# What Makes a Better Binder for a Citrobacter freundii Glycosyltransferase?

The target is a glycosyltransferase from Citrobacter freundii, possibly one domain of it.

Target sequence: MSTGVKRLLYPAFPRTFKNFNILLDAMAILKKQQIHIYNKLNIILTFNKGMTKFGDFIIFECERRGLQNIHFIGLKSKEKLDDIYRNETDALIFPSKLETWGLPLSEAKEFKLPILSADLPYAHETIGNYERVNFFKPDDAVLLAEKLAAFSQGEDIFGPTTFTDDPAYLVSHSWAELAKQIIDSLEMK

Starting binder: MAFDSPHGRYPMPKAYSDEEKLELMIAILEFNLEHNPKLSDDQRAEYRDNIRQLKRLLRKIRRAQ

Structure prediction before any mutation:
């Protein structure tokens, strides 16, 4: 049992729909209102300066807002990321608003990690009946801050999902083929 | 982030709106063009053409709103 600092991992390339802003907002709320909770939490992001203009902006915003407990560790190889999942991660945090699969959700399940996930259809599908999950609304930073506070205090906030059905997918054998399917479908409308 | 699916499947949830599908598809292709060193010249040309068509459709949808 860890009595110290919790580490929440979010492996993601820095795109707007990955929703880093809710993490910044939630941590800022905690820093302002519950500094002792803030000091027990670290968010680990797998990008760094120079990858995208949006990522640079997120890093700048963290610095401007004094959010030192949000860490940017750069792009990691699969082997290094697996080591982080196994040895350095207390929970996955996955606020993405838009995913095809949400591969880190599947990876966290394989490492038997607790998951704080956006309450969205893609996430429910990939998580399935996995027991160690807590869903949050992807635009409610106050609620996320409350969940993070509870997690940092050792509360067991994770429970099984009730979502058991998979939505239908368009599936292809390459990104180019998937793109063509989407284009053809929309042009026939 | 992986450039390819580890399962050999490239899925798009049907429940996403047309706008969401277009935005995500564009982002995936742009990410690959910028960061995937394994893309052939033919794949790069194909991705750029796909992005052009996807962006045209996205603009059309946004004008209709």
């Amino acid at each position: 049992m860890s009595t110290g600092v919790k580490r929440l991992l979010y492996p993601a390339f820095p795109r707007t729909f990955k929703n880093f802003n809710i993490l910044l907002d939630a941590m800022a709320i905690l820093k302002k209102q519950q500094i002792h909770i803030y000091n027990k939490l670290n968010i680990i992001l797998t990008f760094n300066k120079g990858m995208t203009k949006f990522g640079d902006f997120i890093i700048f915003e963290c610095e401007r807002r004094g959010l030192q407990n949000i860490h940017f560790i750069g792009l990691k190889s699969k082997e290094k990321l697996d080591d982080i999942y196994r040895n350095e991660t207390d929970a996955l945090i996955f606020p993405s608003k838009l995913e095809t699969w949400g591969l880190p959700l599947s990876e966290a399940k394989e490492f038997k990690l607790p998951i704080l996930s956006a309450d969205l259809p893609y996430a429910h599908e990939t998580i399935g009946n996995y027991e160690r999950v807590n869903f949050f609304k992807p635009d409610d930073a106050v609620l996320l801050a409350e969940k993070l506070a509870a997690f940092s205090q050792g509360e067991d906030i994770f429970g099984p999902t009730t979502f058991t059905d998979d939505p239908a997918y368009l599936v292809s054998h390459s990104w180019a083929e998937l793109a063509k399917q989407i284009i053809d479908s929309l042009e026939m409308k | 982030m992986a450039f390819d699916s580890p399962h050999g499947r490239y899925p798009m949830p049907k429940a996403y709106s047309d706008e969401e599908k277009l935005e995500l598809m564009i982002a995936i292709l742009e990410f690959n063009l910028e960061h995937n060193p394994k893309l052939s010249d033919d794949q790069r040309a194909e991705y750029r053409d796909n992005i052009r068509q996807l962006k045209r459709l996205l603009r059309k949808i946004r004008r209709a709103q």

Every structure and every outcome here is computed, not measured: the effect of each change is inferred from how a structure prediction model scores the interface.

## M1L and P11A

What happens when the starting binder takes M1L, in its leading loop, and P11A, in its first strand?

Prediction: the pair is favored by the calculation, and this variant becomes the best design so far. The starting binder has no reliable modelled pose, so its old contacts cannot be described. Now L1 lightly touches the target's F17 and K18, while A11 rests against the target's Y169 and V171. Alanine's small size may suit that spot, though the two changes are not separated.

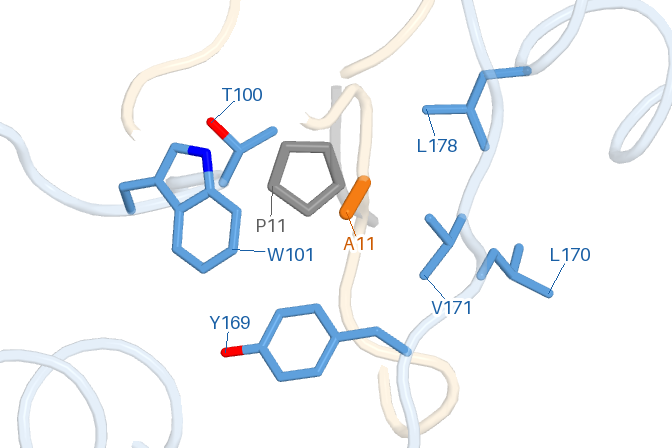
Close-up of P11A, with the old side chain gray, the new one orange, and the target's T100, W101, Y169, L170, V171 and L178 in blue. Throughout, dashed lines are the polar contacts of just the one model drawn; a bond that most other predictions lack is treated as absent in the text.

## M12Y and L22M

Next come M12Y, in the strand, and L22M, in the first helix. Does the best design so far gain from them?

Prediction: this variant is expected to be a much weaker binder, so neither change is kept. In the best design so far, M12 pairs backbone to backbone with the target's L170 and lies against its L178 and I182; L22 sits against the target's L186. The variant gives no dependable pose in which to look for replacements. Tyrosine's bulk and polar hydroxyl may fit poorly among those nonpolar residues, but L22M could share the blame.

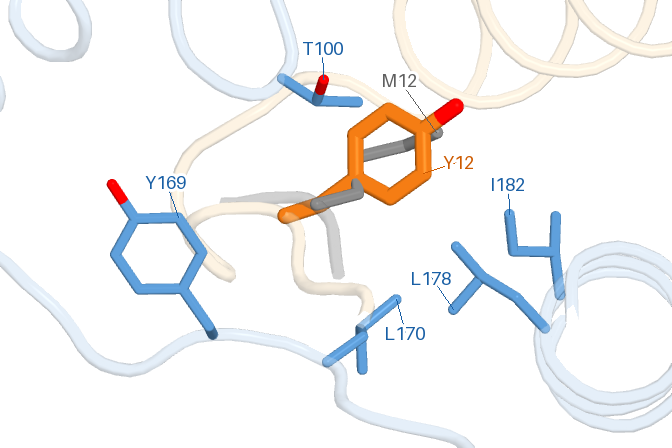
Close-up of M12Y, laid onto the earlier design's pose, with the target's T100, Y169, L170, L178 and I182.

## E20K, L22M and Q53V

What if L22M returns with E20K, also in the first helix, and Q53V, in the second?

Prediction: strongly disfavored by the calculation; the best design so far stands. Before the changes, E20 contacts the target's L98, L22 its L186, and Q53 its I183. None of these contacts can be traced in the variant, whose placement is uncertain. E20K reverses a charge, which may matter, but three changes together leave no single culprit.

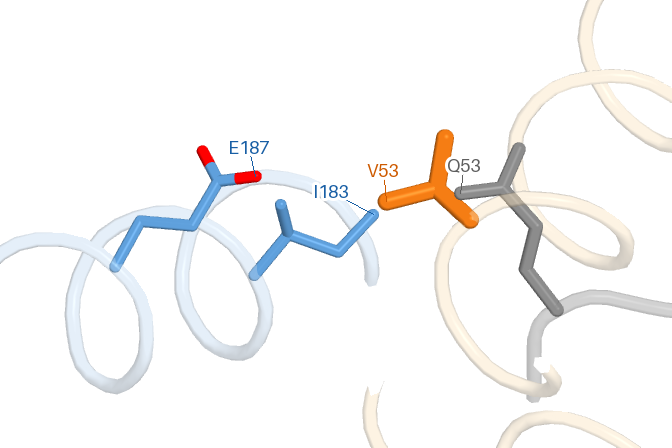
Close-up of Q53V, with the target's I183 and E187.

## D4Q, P13Q and F31I

How does the interface respond to D4Q in the leading loop, P13Q in the strand and F31I in the first helix?

Prediction: the combination is deleterious, and the best design so far is unchanged. D4 has no lasting contact with the target, whereas P13 meets the target's Y169 and F31 meets its F13. The model does not settle on a pose for the variant. One plausible inference is that F31I costs an aromatic contact with F13, although P13Q also puts a polar side chain beside Y169.

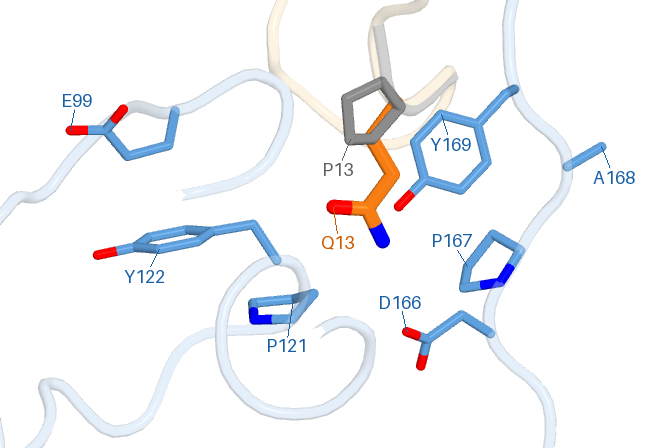
Close-up of P13Q, laid onto the earlier design's pose, with the target's E99, P121, Y122, D166, P167, A168 and Y169.

## L24H and E34L

Both of these positions are in the first helix. Is the binder better with L24H and E34L?

Prediction: the modelled interaction gets weaker, and both changes are dropped. L24 lies on the target's F17; H24 instead makes slight contact with K97 and L98. E34 only grazes the target's M51, and L34 holds no lasting contact. Elsewhere, the binder's K14 side chain gains a hydrogen bond to the backbone of P167, but A11 loses Y169 and V171. Histidine is more polar than leucine, which may explain the poorer match to F17.

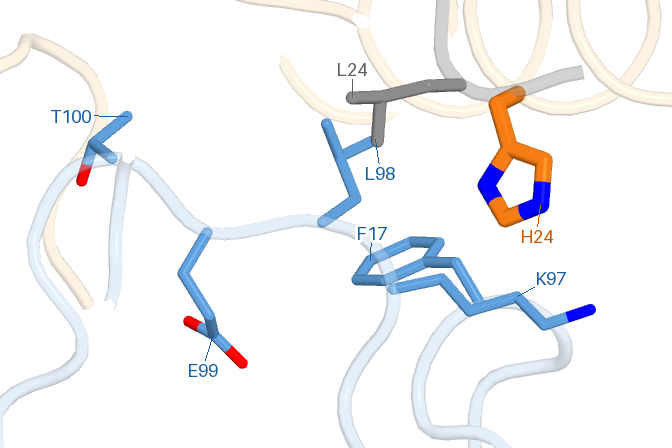
Close-up of L24H, with the target's F17, K97, L98, E99 and T100.

## L22F and E30Y

Could aromatic side chains serve the first helix, as L22F and E30Y?

Prediction: this variant is expected to reduce affinity greatly, so the best design so far remains. L22 touches the target's L186, and E30 forms a salt bridge with its R15. With no trustworthy pose for the variant, the new contacts stay unknown. E30Y removes a negative charge opposite a positive one, a likely part of the loss, while the share due to L22F is unresolved.

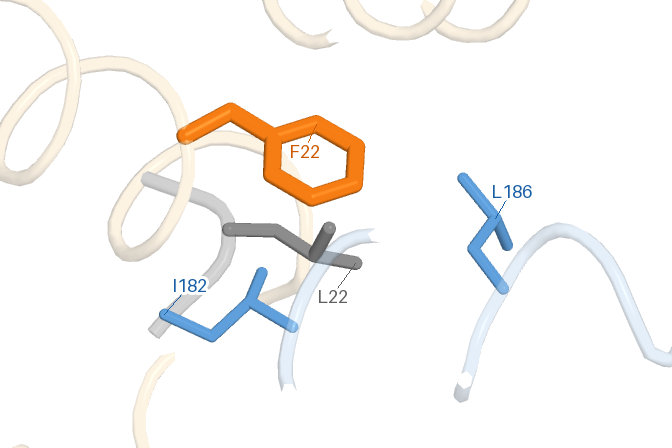
Close-up of L22F, with the target's I182 and L186.

## A15G, E23A and L24K

What follows from A15G, in the loop before the first helix, together with E23A and L24K within it?

Prediction: deleterious, with nothing carried forward. A15 makes no lasting contact, and E23 only brushes the target's F17 and L98. L24 has the fuller contact, against F17. The variant's pose is too uncertain to read. Lysine's charge is a poor match for a nonpolar ring, so L24K is a reasonable suspect, but not an isolated one.

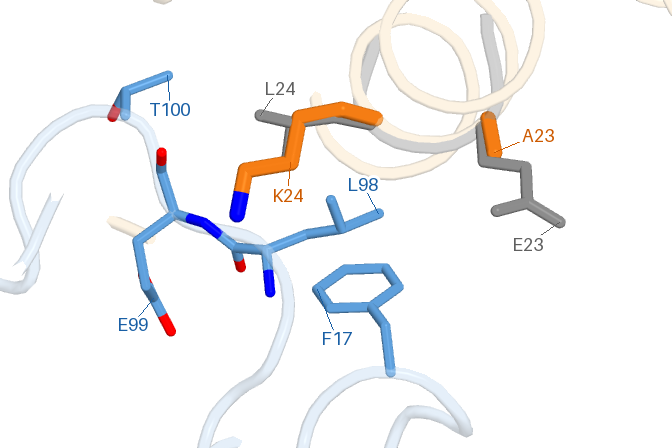
Close-up of L24K and E23A, laid onto the earlier design's pose, with the target's F17, L98, E99 and T100.

## Y16S and Q53L

Y16S falls in the loop before the first helix, Q53L in the second helix. Do they help?

Prediction: the calculation strongly disfavors them, and the best design so far holds. Y16 covers the target's L98, and its side chain hydrogen-bonds to the backbone of E99. Q53 reaches the target's I183. The variant yields no firm pose. Serine lacks tyrosine's aromatic ring, which may cost contact with L98; the effect of Q53L cannot be told apart.

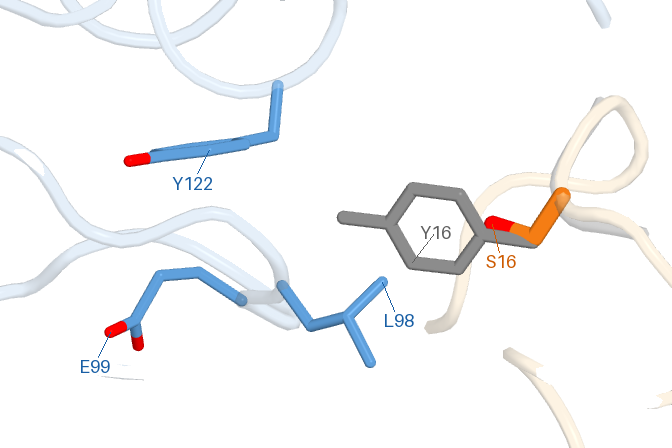
Close-up of Y16S, laid onto the earlier design's pose, with the target's L98, E99 and Y122.

## Y16K and L24A

Suppose the same loop tyrosine becomes lysine, Y16K, and the helix takes L24A. Which way does the prediction go?

Prediction: a weaker binder is expected, and the best design so far keeps both original residues. They are Y16, against the target's L98 and bonded to the backbone of E99, and L24, against F17. The replacements have no clearly modelled contacts. Y16K gives up the ring, and L24A leaves less nonpolar surface for F17; either loss, or both, may contribute.

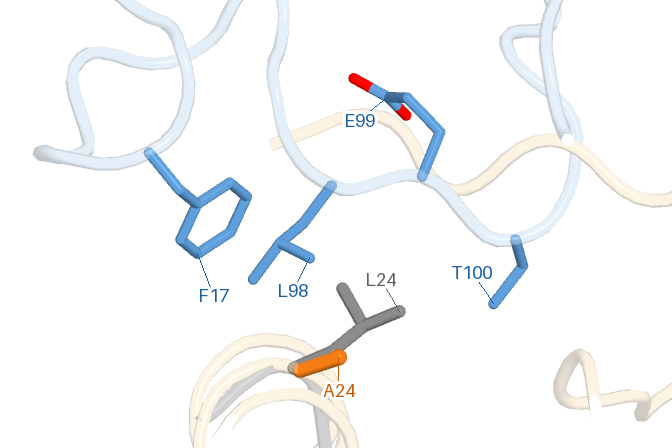
Close-up of L24A, laid onto the earlier design's pose, with the target's F17, L98, E99 and T100.

## D18E and E23R

In the first helix, D18E keeps a charge while E23R reverses one. What is the result?

Prediction: the pair is disfavored by the calculation and is not adopted. D18 contacts the target's L186 and forms a salt bridge with its K189; E23 lightly meets F17 and L98. The variant's arrangement is unclear. Glutamate is longer than aspartate, so the same charge may not be placed equally well, but E23R could also be responsible.

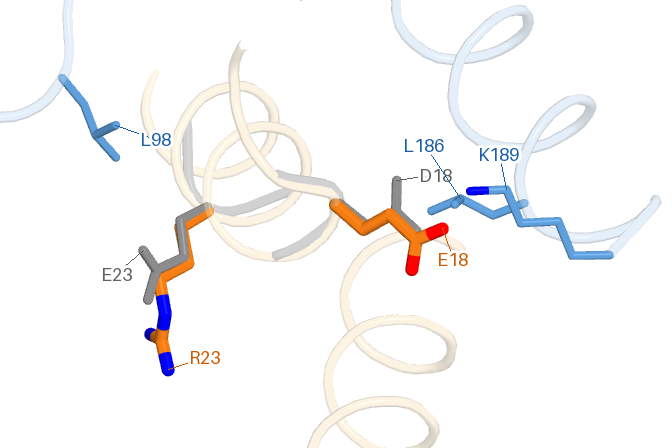
Close-up of D18E and E23R, laid onto the earlier design's pose, with the target's L98, L186 and K189.

## P6A and L29W

What do P6A, in the leading loop, and L29W, in the first helix, do to the interface?

Prediction: the modelled interaction gets much weaker, so the best design so far is retained. P6 lies against the target's W101 and L29 against its W175. No settled pose shows where A6 and W29 go. Tryptophan is far bulkier than leucine and may crowd its site, while P6A trims a contact; the two effects are not separated.

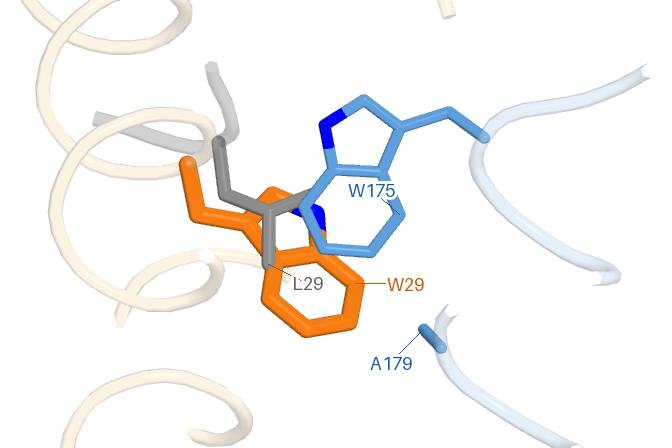
Close-up of L29W, with the target's W175 and A179.

## A11V and L54Y

Does the strand accept A11V while the second helix takes L54Y?

Prediction: strongly deleterious, and neither change is kept. A11 touches the target's Y169 and V171, and L54 touches its I183. The variant cannot be placed with confidence. Both new side chains are larger than the old ones, so crowding is a possible cause, at one position or both.

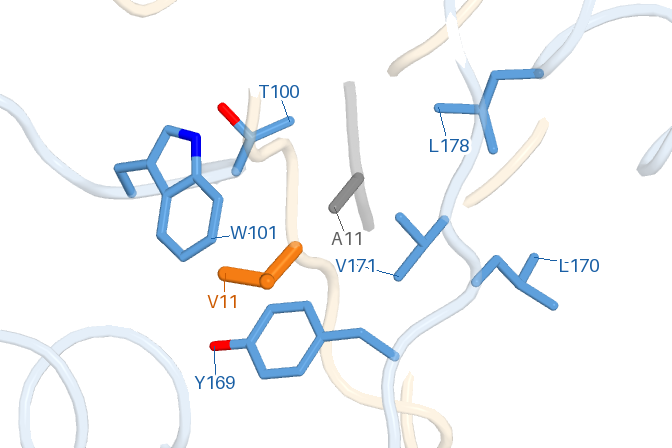
Close-up of A11V, laid onto the earlier design's pose, with the target's T100, W101, Y169, L170, V171 and L178.

## K14A, E20S and A27D

Now K14A, in the loop after the strand, joins E20S and A27D in the first helix. What should we expect?

Prediction: a much stronger binder, and this variant becomes the best design so far. A27 only touches the target's F17. D27 contacts R15, T16 and F17, forms a salt bridge with R15, and has side-chain hydrogen bonds to T16 and to T16's backbone; its own backbone also bonds to R15.

There are costs. A14 keeps the backbone pairing with A168 but loses K14's contacts with Y169 and L170, and S20 loses L98. A11 loses Y169, and D18 its salt bridge with K189. M12 gains L98, and Y16 gains K97. The new negative charge facing R15 is the likeliest reason for the gain, though the changes came together.

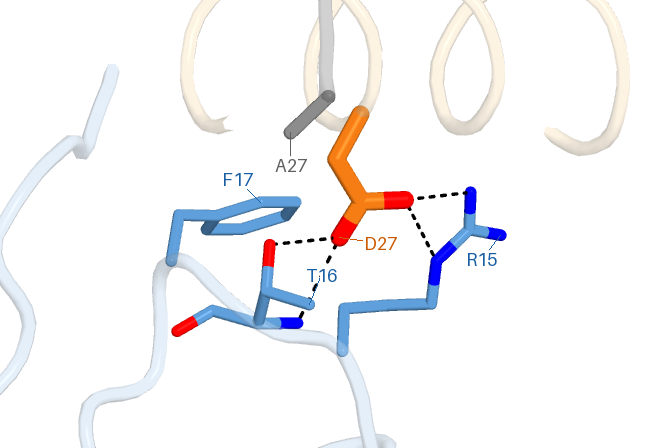
Close-up of A27D, with the target's R15, T16 and F17.

## L29M and F31W

Can the first helix exchange one nonpolar side chain for another, as L29M and F31W?

Prediction: neutral, so the best design so far stays in place. M29 keeps L29's contact with the target's W175 and adds A179. W31 keeps F31's contacts with F13, R15 and F17, and D18 regains its salt bridge with K189. Nonpolar character at 29 and an aromatic ring at 31 are both preserved, which may be why so little changes.

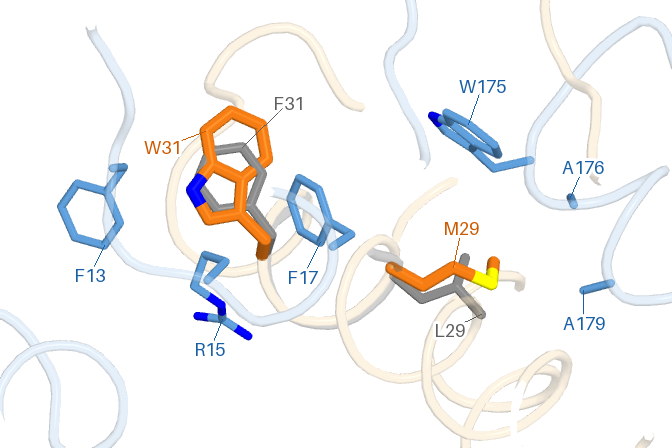
Close-up of F31W and L29M, with the target's F13, R15, F17, W175, A176 and A179.

## E23S and I28M

What do E23S and I28M, both in the first helix, offer?

Prediction: beneficial, and this variant becomes the best design so far. Yet the listed contacts hardly move: S23 grazes the target's T16 as E23 did, and M28 meets F17, L98 and W175 just as I28 did. The contacts therefore do not explain the gain, nor show which change brings it.

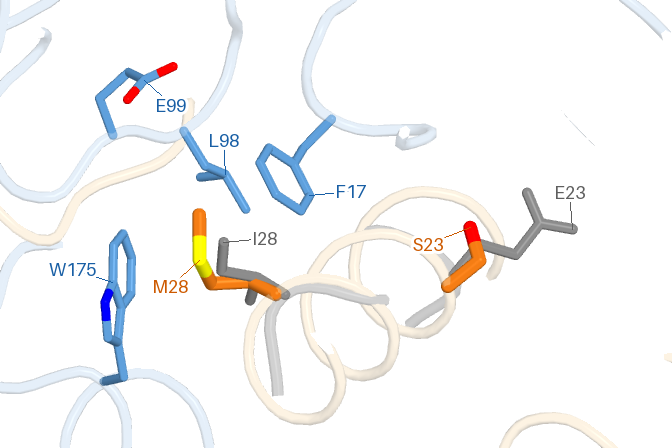
Close-up of I28M and E23S, with the target's F17, L98, E99 and W175.

## M28K and E30R

Finally, what if the first helix gains two positive charges, through M28K and E30R?

Prediction: the variant is expected to bind far more weakly, and the best design so far is unchanged. K28 keeps W175 and gains T100 but loses F17 and L98. E30 lightly touches the target's R15; R30 brings a like charge close to it, a probable source of repulsion.

The pose also shifts. F3 gains S106, P6 gains W101 and H7 gains Y169, while Y10 loses T100, A11 loses P121 and M12 loses L98.

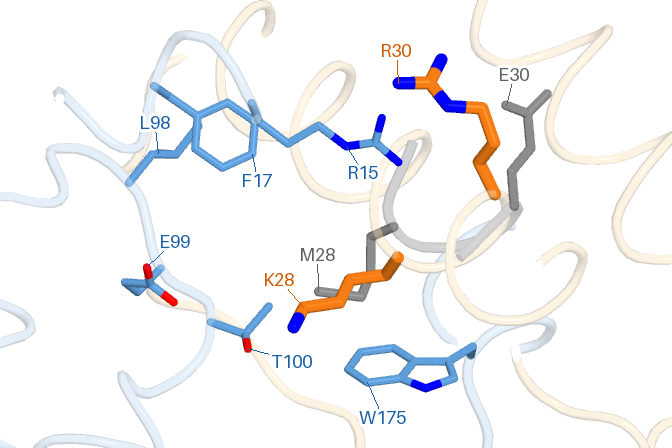
Close-up of M28K and E30R, with the target's R15, F17, L98, E99, T100 and W175.

## The design that remains

The overall best is the variant with E23S and I28M, which also carries M1L, P11A, K14A, E20S and A27D. It is predicted to be far better than the starting binder, with a confidently modelled interface.

Final sequence: LAFDSPHGRYAMPAAYSDESKLSLMIDMLEFNLEHNPKLSDDQRAEYRDNIRQLKRLLRKIRRAQ

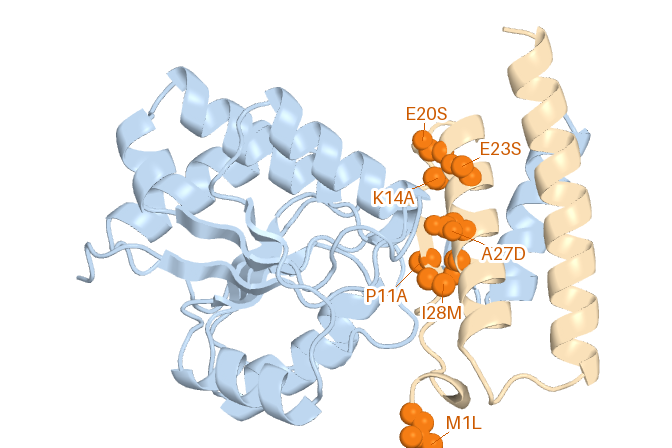
The whole final complex, with the target pale blue, the binder pale orange, and the side chains that differ from the start shown as orange spheres.

## What this target wants from a binder

The predictions favor an acidic face toward the target's R15. D27 is the clearest example, and E34 also forms a salt bridge with R15 in the final model. Keep E30 acidic too: both variants that replace it, with tyrosine or arginine, are strongly disfavored, though always alongside another change.

Nonpolar side chains on the first helix carry much of the rest. L24 meets T16 and F17, and histidine, lysine and alanine there all appear in weaker variants. M28 meets F17, L98 and W175, where lysine is a doubtful choice. L29 tolerates methionine, but tryptophan appears in a much weaker variant. An aromatic residue suits position 31, beside F13. L22 is best left alone, since methionine and phenylalanine both accompany large losses, for reasons the contacts do not settle.

On the strand, a small A11 is favored over proline or valine, and M12 keeps its backbone pairing with L170. Y16 is worth keeping, as serine and lysine both come with losses. On the second helix, Q53 and L54 meet I183, and their tested replacements accompany large losses.

Some modelled contacts were never tested by a change: R9 with E125, Y10 with S172, and R56 with E187. They are sensible to preserve. Above all, avoid positive charge near R15, polar replacements facing F17, and extra bulk at position 11. Because most changes were made together, these remain leanings of the calculation, not settled rules.